The binder, an antibody Fv, covers a mostly helical face of an anti-sigma factor antagonist from Trebonia. One helix presents charged and small side chains, the loop after it offers backbone hydrogen bonds, and a neighbouring helical stretch adds a hydrophobic patch.

Target: MNDQAGPVTPVVVVLPPEIDVTNCDEVFEQLAEVLAPGIGTVVADMTGTSFCDSSGVHAIMRAYESAAARDITMRLAVSPDGSVRRVLELIGAARLMPVHETLEDALSAA

Starting binder: VH: QVQLVQSGAEVKKPGASVKVSCKASGYTLTNAIFHWVRQAPGQGLEWIGKIYTGSDYTHFNQKFEDRATLTVDRSTSTVYMELSSLRSEDTAVYYCAKNGSLFPVYWGQGTTVTVSS VL: DIQMTQSPSSLSASVGDRVTITCRTSGNINNELAWYQQKPGKAPKLLIYNANKLEDAVPSRFSGSGSGTDYTLTISSLQPEDFATYYCQHNDFLGSTFGGGTKVEIK

This is the structural model for those sequences.
Amino acid sequence: MNDQAGPVTPVVVVLPPEIDVTNCDEVFEQLAEVLAPGIGTVVADMTGTSFCDSSGVHAIMRAYESAAARDITMRLAVSPDGSVRRVLELIGAARLMPVHETLEDALSAA
Amino acid sequence: QVQLVQSGAEVKKPGASVKVSCKASGYTLTNAIFHWVRQAPGQGLEWIGKIYTGSDYTHFNQKFEDRATLTVDRSTSTVYMELSSLRSEDTAVYYCAKNGSLFPVYWGQGTTVTVSS
Amino acid sequence: DIQMTQSPSSLSASVGDRVTITCRTSGNINNELAWYQQKPGKAPKLLIYNANKLEDAVPSRFSGSGSGTDYTLTISSLQPEDFATYYCQHNDFLGSTFGGGTKVEIK
């Protein structure tokens, strides 16, 4: 685990390999838990997520809206060659939340 | 802490447009979600739309899609709603509201718009 | 678009009564629902969020319940200051809808 030095370090939340109706509430709570005063950026790491249905996308987008309402930037890292990116695009979530192809890109974005 | 102050009452003729302002204080508009909601006399609350100030993305109630425009001026911390092609049934109090987390919590005082011939 | 049917449209009750107000939705909204109180001439005030979570500084006589497409606001012991109109709201990144409102009158 590498700590990033500096006055503001993004918080990374690693999401499960599969997200559906059975765990989407837990995914929302996992993301919402880190939305505290003083946090500037959260990265939802889905690079290890191979499946996410509409209930999972909905939970993630609720967390994004909670972050936005608190002036916290939320970014998403998603593998470029999987179905998860397609679901995000079809549901319209990608128009709202920045989606990156690697965790490194999500962490280094400005 | 967050205060939303809206522009004053407007009287308009059918066919005109109105632009209502909502100035936020005690909060930066880097990332925020603002809703616009109206209430005709004696009627319930009607959602017009919302704007995500971080991306400028807007989403509208289908009823207003063709006539409503939401914008933000970050330099003045002000959100705007413009409604065009006014008719008498657009007479209402118009509210801006900001999400506290997942729902609107901070509300402006309301702006009365009267459309009369 | 989610349609919201709120009932009753009005009711009369006495101080101390238990009051229930329902909101039914056209599709599952996964507890993404809030309840508001509005007094004449005032902006709405948030009471309950995420179906069952009490907003800060709201009296504990207010509670929310339900899931899926059926949601309820309960006032366990009605007080004189609870005379108001109550609204449910669904909100998510795909849009938002308010219920038609319930006017609560004190007998």
């Amino acid at each position: 685990m590498n700590d990033q030095a500096g006055p503001v370090t993004p918080v990374v939340v690693v999401l499960p390999p599969e997200i559906d109706v059975t765990n989407c509430d837990e995914v929302f709570e996992q993301l919402a838990e880190v939305l505290a005063p003083g946090i500037g950026t959260v990265v939802a790491d889905m690079t290890g997520t191979s499946f996410c249905d509409s209930s999972g996308v909905h939970a993630i987008m609720r967390a994004y809206e909670s972050a936005a309402a608190r002036d916290i930037t939320m970014r998403l890292a998603v593998s470029p060659d999987g179905s998860v990116r397609r679901v995000l695009e079809l549901i319209g979530a990608a128009r709202l939340m920045p989606v990156h192809e690697t965790l490194e890109d999500a962490l280094s974005a400005a | 802490q967050v205060q939303l102050v809206q522009s004053g009452a407007e009287v308009k003729k059918p066919g005109a447009s109105v632009k209502v302002s909502c100035k936020a204080s005690g909060y930066t508009l880097t990332n925020a979600i603002f809703h616009w909601v109206r209430q005709a006399p004696g009627q319930g609350l009607e959602w017009i739309g919302k704007i995500y100030t971080g991306s400028d993305y807007t989403h509208f109630n289908q009823k207003f899609e063709d006539r409503a425009t939401l914008t933000v001026d970050r330099s003045t911390s002000t959100v705007y709603m413009e409604l065009s092609s006014l008719r008498s049934e657009d007479t209402a109090v118009y509210y801006c509201a900001k999400n506290g987390s997942l729902f609107p919590v901070y509300w402006g005082q309301g702006t009365t718009v009267t459309v009369s011939s | 678009d989610i349609q919201m049917t709120q009932s009753p449209s009005s009711l009369s009750a006495s101080v101390g009564d238990r009051v229930t107000i329902t909101c039914r939705t056209s599709g599952n909204i996964n507890n993404e629902l809030a309840w508001y109180q509005q007094k004449p001439g005032k902006a709405p005030k948030l009471l309950i969020y995420n179906a069952n979570k009490l907003e800060d500084a709201v009296p504990s006589r207010f509670s929310g319940s339900g899931s899926g497409t059926d949601y309820t606001l309960t006032i366990s012991s009605l007080q004189p200051e609870d005379f108001a109109t109550y609204y449910c709201q669904h909100n998510d990144f795909l849009g938002s809808t308010f219920g038609g409102g319930t006017k609560v009158e004190i007998k």

All structures and binding outcomes here are computed predictions, and none comes from an experiment. Numbering runs sequentially along each chain. Binder residues are marked heavy or light, and unmarked residues are the target's.

At the start, heavy Lys50, heavy Tyr52 and the backbone of light Phe93 converge on Glu65. The ring of light Phe93 lies against His58, Met61, Ile91, Ala93 and Leu96.

## Mutant 1

Heavy S101D, in CDR-H3, is predicted to bind more tightly than the starting design. The serine hydrogen-bonds to Ser66. Aspartate keeps that bond and adds a salt bridge to Arg70, which probably explains the gain, although light Phe93 loses contact with Ala93. This mutant becomes the incumbent, the design on which further swaps are made.

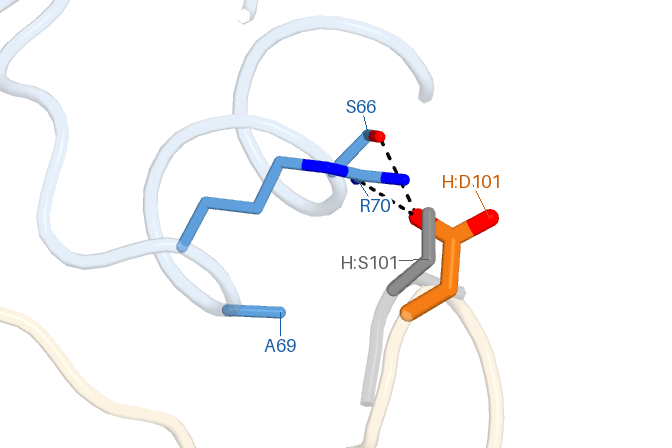
Heavy S101D beside Ser66, Ala69 and Arg70, with the old side chain gray, the new one orange and target residues blue. In every panel, a dashed line is a polar contact in that particular model; the text counts only contacts that most of the models share.

## Mutant 2

Heavy N31D, Y57R and L102V with light L94Y rank far lower than the incumbent. No reliable placement emerges, so the cause is uncertain. Charge repulsion is plausible: heavy Asn31 lies against Asp71 and becomes an acid, while heavy Tyr57 lies against Arg95 and becomes a base.

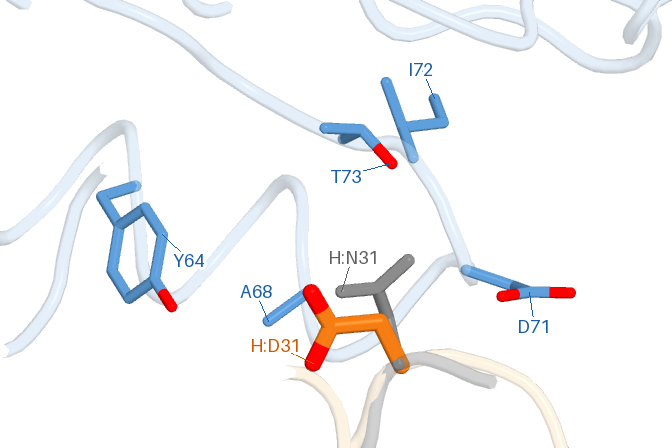
Heavy N31D, overlaid on the earlier pose, near Ala68, Asp71 and Thr73.

## Mutant 3

Combining heavy T30K, I33F, K50R and S55I gives what is expected to be a weaker binder. Heavy Arg50 preserves the salt bridge to Glu65 and heavy Ile55 gains packing against Leu96, but heavy Phe33 lacks the isoleucine's contact with Ala68. Heavy Tyr27 and heavy Asn31 also lose hydrogen bonds to Asp71, suggesting that the swaps together unsettle CDR-H1.

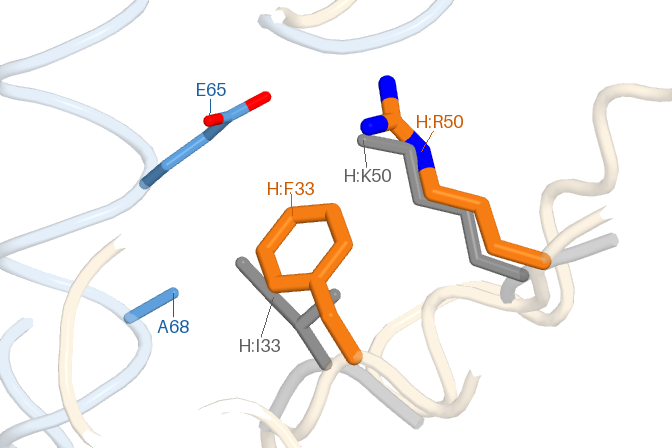
Heavy I33F and K50R with Glu65 and Ala68.

## Mutant 4

Light N91K, in CDR-L3, comes out behind in the prediction. The asparagine only grazes Glu65, whereas lysine forms a salt bridge with it. That carboxylate already pairs with heavy Lys50, so a second cation may not repay the cost of shedding water. The heavy chain also gives up some contact with Asp71.

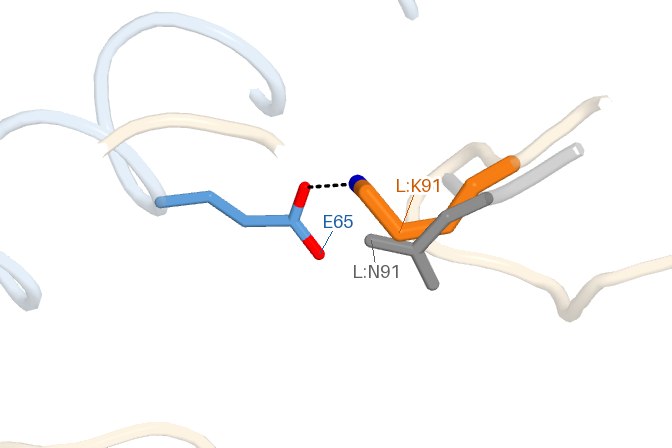
Light N91K next to Glu65.

## Mutant 5

With heavy A32M and S55D plus light F93L and L94N, the Fv is predicted to bind far more weakly. Its position on the target is uncertain. Of the replaced residues, only light Phe93 makes substantial contact, so losing its ring from the hydrophobic patch is a reasonable suspect, though not an isolated one.

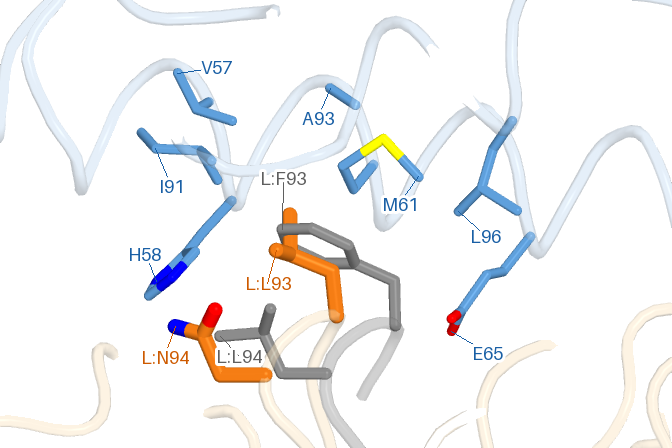
Light F93L and L94N among His58, Met61, Ile91 and Leu96.

## Mutant 6

Heavy Y27D, Y52R and D101P with light N91E are far inferior by the score, and the modelled complex is unreliable. The swaps remove the bonds from heavy Tyr27 to the target backbone, the ring of heavy Tyr52 from Tyr64, Glu65 and Leu96, and the salt bridge to Arg70. Their separate costs are unknown.

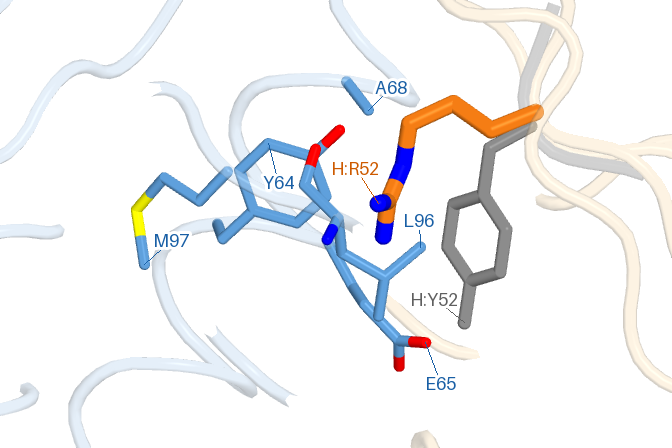
Heavy Y52R, superimposed on the earlier pose, with Tyr64, Glu65 and Leu96.

## Mutant 7

Heavy K98F, at the base of CDR-H3, ranks lower. Lysine donates a hydrogen bond to the backbone of Ala69, near the end of the helix, where exposed carbonyls suit a positive group. Phenylalanine has no donor and only brushes Ala69, which probably accounts for the drop.

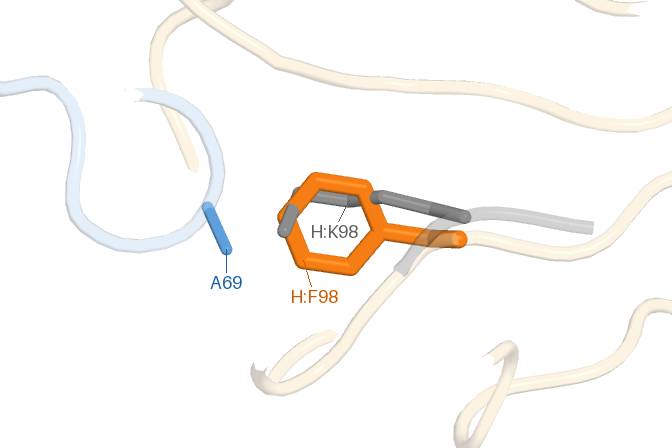
Heavy K98F beside Ala69.

## Mutant 8

Heavy Y57F, in CDR-H2, leaves predicted binding about the same. Either ring rests against Arg95 and Leu96, so the hydroxyl appears to contribute little. The incumbent keeps its tyrosine.

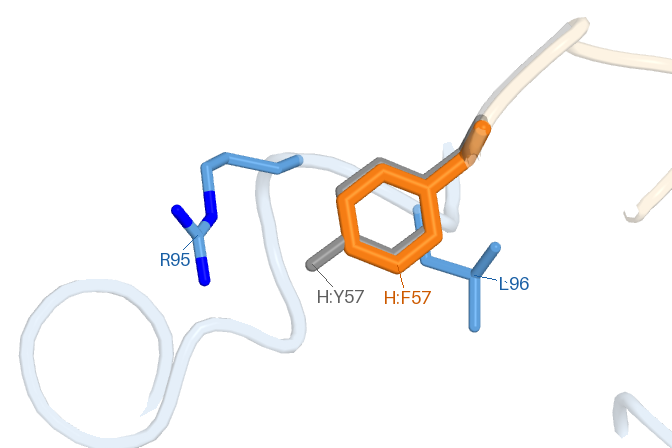
Heavy Y57F with Arg95 and Leu96.

## Mutant 9

The prediction puts heavy Y27R, I33Y and D101E with light N50Q behind the incumbent. Heavy Glu101 retains the bonds to Ser66 and Arg70, and heavy Tyr33 trades packing against Ala68 for a hydrogen bond to Glu65. However, heavy Arg27 makes none of the tyrosine's bonds to the backbone of Ala68, Ala69 and Asp71, and heavy Asn31 loses contacts there too. A looser CDR-H1 may outweigh the additions.

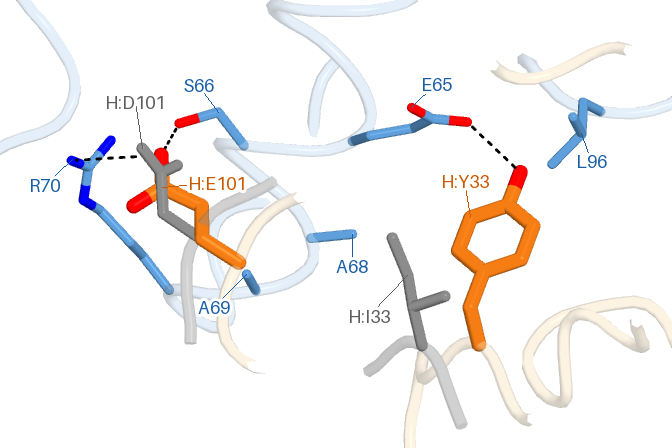
Heavy D101E and I33Y along Glu65, Ser66, Ala68, Ala69 and Arg70.

## Mutant 10

Light D92K ranks about level and is not kept. Both side chains lie against His58, suggesting that this CDR-L3 position has little charge preference. New packing of heavy Leu102 against Phe28 and light Leu94 against Met61 may offset the contacts lost at Asp71.

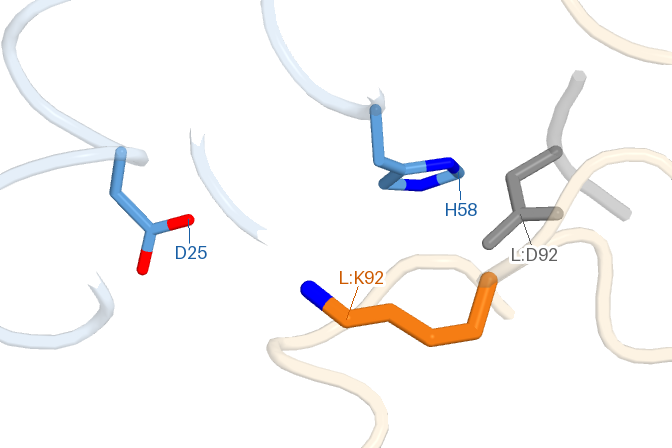
Light D92K near Asp25 and His58, with the old binder overlaid on the new pose.

## Mutant 11

Heavy D101L is expected to be a much weaker binder. Leucine still touches Arg70 but can neither pair with its charge nor hydrogen-bond to Ser66, and some contact with Asp71 goes too. This single swap supports the inference that the site calls for a polar, preferably acidic, side chain.

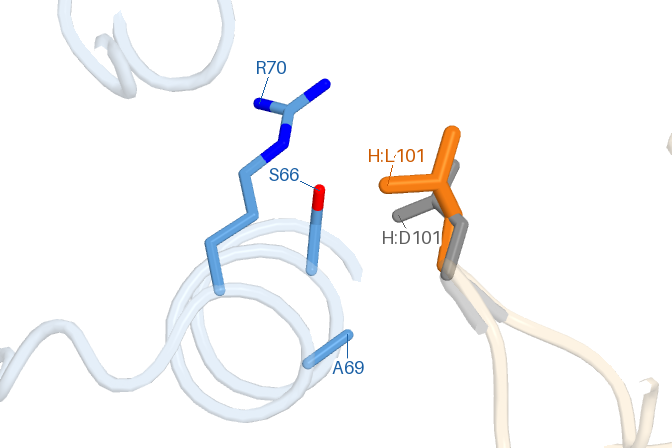
Heavy D101L facing Ser66, Ala69 and Arg70.

## Mutant 12

Heavy I33V and Y52G with light N91Q and F93Y come out far behind in the prediction. There is no trustworthy structure to interpret. Glycine removes the heavy Tyr52 side chain that bonds to Glu65, and light Tyr93 would bring a hydroxyl to a largely nonpolar patch. Either could contribute.

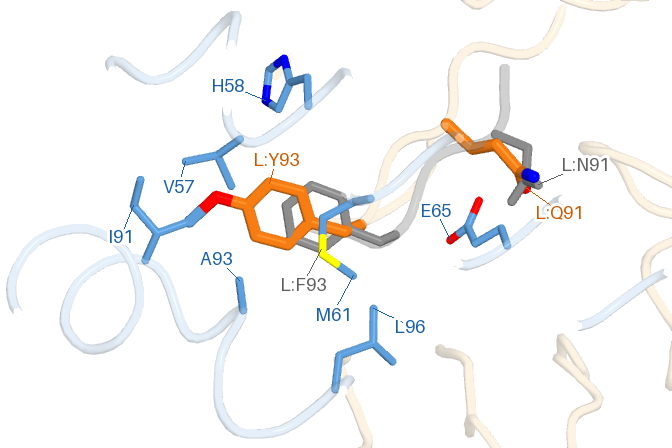
Light F93Y and N91Q with His58, Met61, Glu65, Ile91 and Leu96.

## Mutant 13

Heavy A32S, H59L and N99Q with light E32M are superior by the score, and all four enter the incumbent. Heavy Gln99 hydrogen-bonds to Glu65 and sits against Ala69, which the shorter asparagine hardly reaches. Heavy Ser32 gains a backbone-to-backbone bond with Ala68. Light Met32 keeps the glutamate's packing against Arg62 without its salt bridge, and heavy position 59 has no consistent contact either way.

CDR-H1 also changes its hold: heavy Tyr27 releases Asp71, while heavy Asn31 pairs backbones with it. The new hydrogen bonds plausibly drive the gain, but no swap can be credited alone.

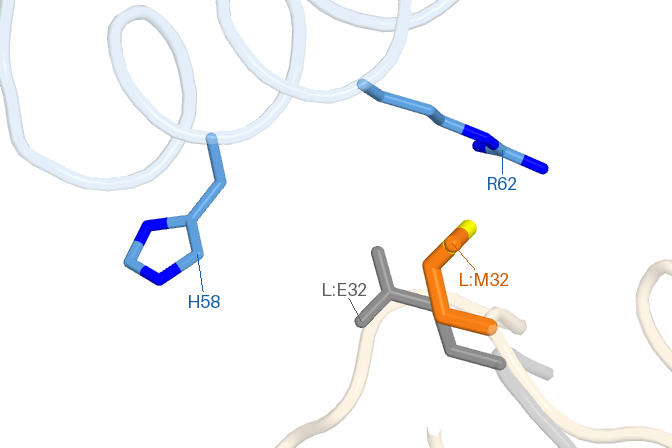
Light E32M beside His58 and Arg62.

## Mutant 14

Heavy Y27A, S32Y and I33V with light F93L rank far lower than the new incumbent, and their contacts cannot be modelled with confidence. Heavy Tyr27 has already left the interface. Likelier causes are crowding at heavy position 32 beside Ala68, reduced packing at heavy position 33, or loss of the light Phe93 ring.

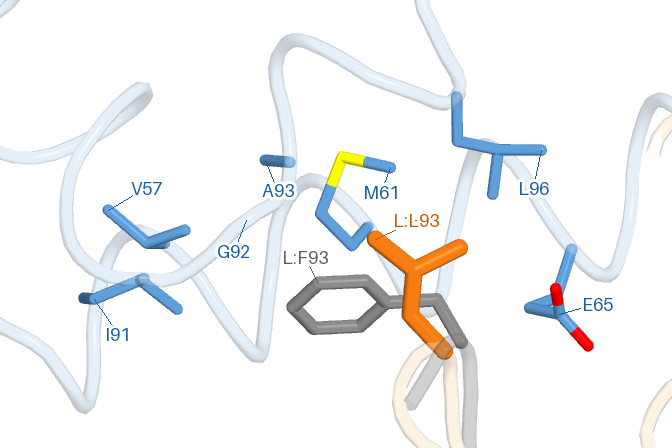
Light F93L, placed on the earlier pose, among Met61, Glu65, Ile91 and Ala93.

## Mutant 15

Light N31E makes no appreciable difference to the prediction and is not carried forward. Neither side chain at this CDR-L1 position steadily engages the target, so the added charge seems to have no partner.

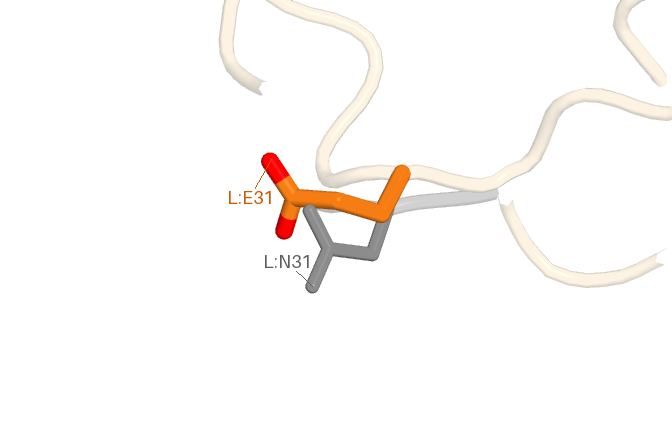
Light N31E, with no target residue near enough to draw.

## Mutant 16

With heavy N31L, expected binding is essentially unchanged, and the incumbent stands. Leucine keeps the packing and a backbone hydrogen bond at Asp71 and adds contact with Thr73. That bond needs no amide side chain, which may explain the tolerance.

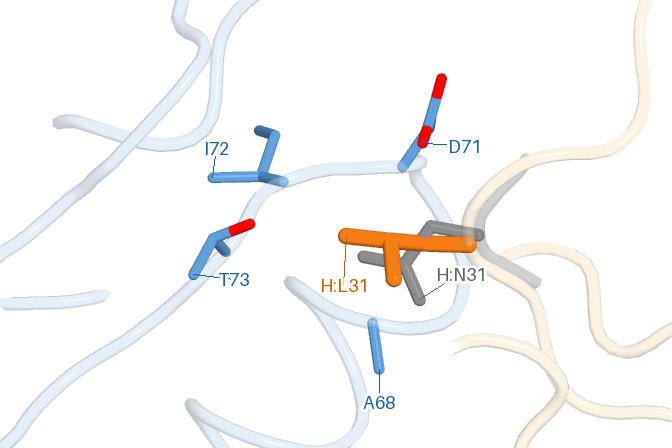
Heavy N31L near Ala68, Asp71 and Thr73.

## Mutant 17

Heavy Y57E is predicted to bind more tightly and is kept. Where tyrosine simply rests against Arg95, glutamate forms a salt bridge while still touching Leu96. The backbone of heavy Thr58 also gains a hydrogen bond to Arg95. Since phenylalanine is neutral here, matching the arginine's charge appears more useful than covering it with a ring.

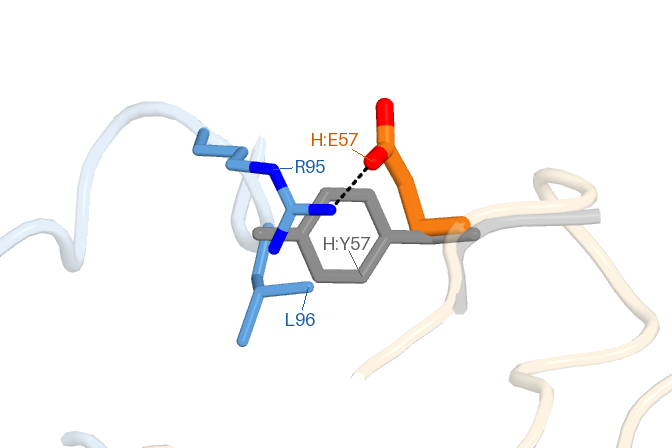
Heavy Y57E with Arg95 and Leu96.

## The resulting design

Mutant 17 is the best overall and ranks far higher than the start, with a confidently predicted interface. It carries heavy A32S, Y57E, H59L, N99Q and S101D, and light E32M.

Final binder: VH: QVQLVQSGAEVKKPGASVKVSCKASGYTLTNSIFHWVRQAPGQGLEWIGKIYTGSDETLFNQKFEDRATLTVDRSTSTVYMELSSLRSEDTAVYYCAKQGDLFPVYWGQGTTVTVSS VL: DIQMTQSPSSLSASVGDRVTITCRTSGNINNMLAWYQQKPGKAPKLLIYNANKLEDAVPSRFSGSGSGTDYTLTISSLQPEDFATYYCQHNDFLGSTFGGGTKVEIK

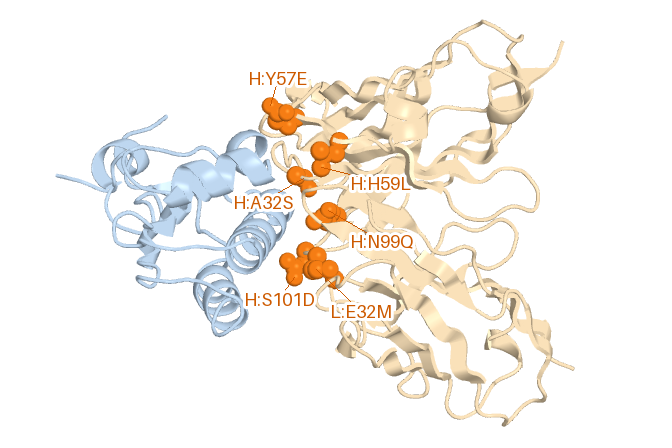
The final complex, with the target pale blue, the binder pale orange and side chains that differ from the start as orange spheres.

## What this target wants

The predictions favor acids opposite two target arginines: aspartate at heavy 101 for Arg70 and nearby Ser66, and glutamate at heavy 57 for Arg95. Single swaps support both, as well as a donor like heavy Lys98 for the Ala69 backbone. In the favored arrangement, heavy Lys50, Tyr52 and Gln99 all bond to Glu65, heavy Ile33 lies along the helix, and the CDR-H1 backbone meets Asp71. Arg62 accepts nonpolar packing from heavy Leu102 and light Met32, while light Phe93 covers the hydrophobic patch.

The predictions disfavor hydrophobic replacements at heavy 98 and 101 and an extra lysine at light 91. Light Phe93 and heavy Tyr52 are best retained: every mutant replacing either falls far behind, though always alongside other swaps. Light 31, light 92 and heavy 31 tolerate the single swaps tried, without a predicted gain.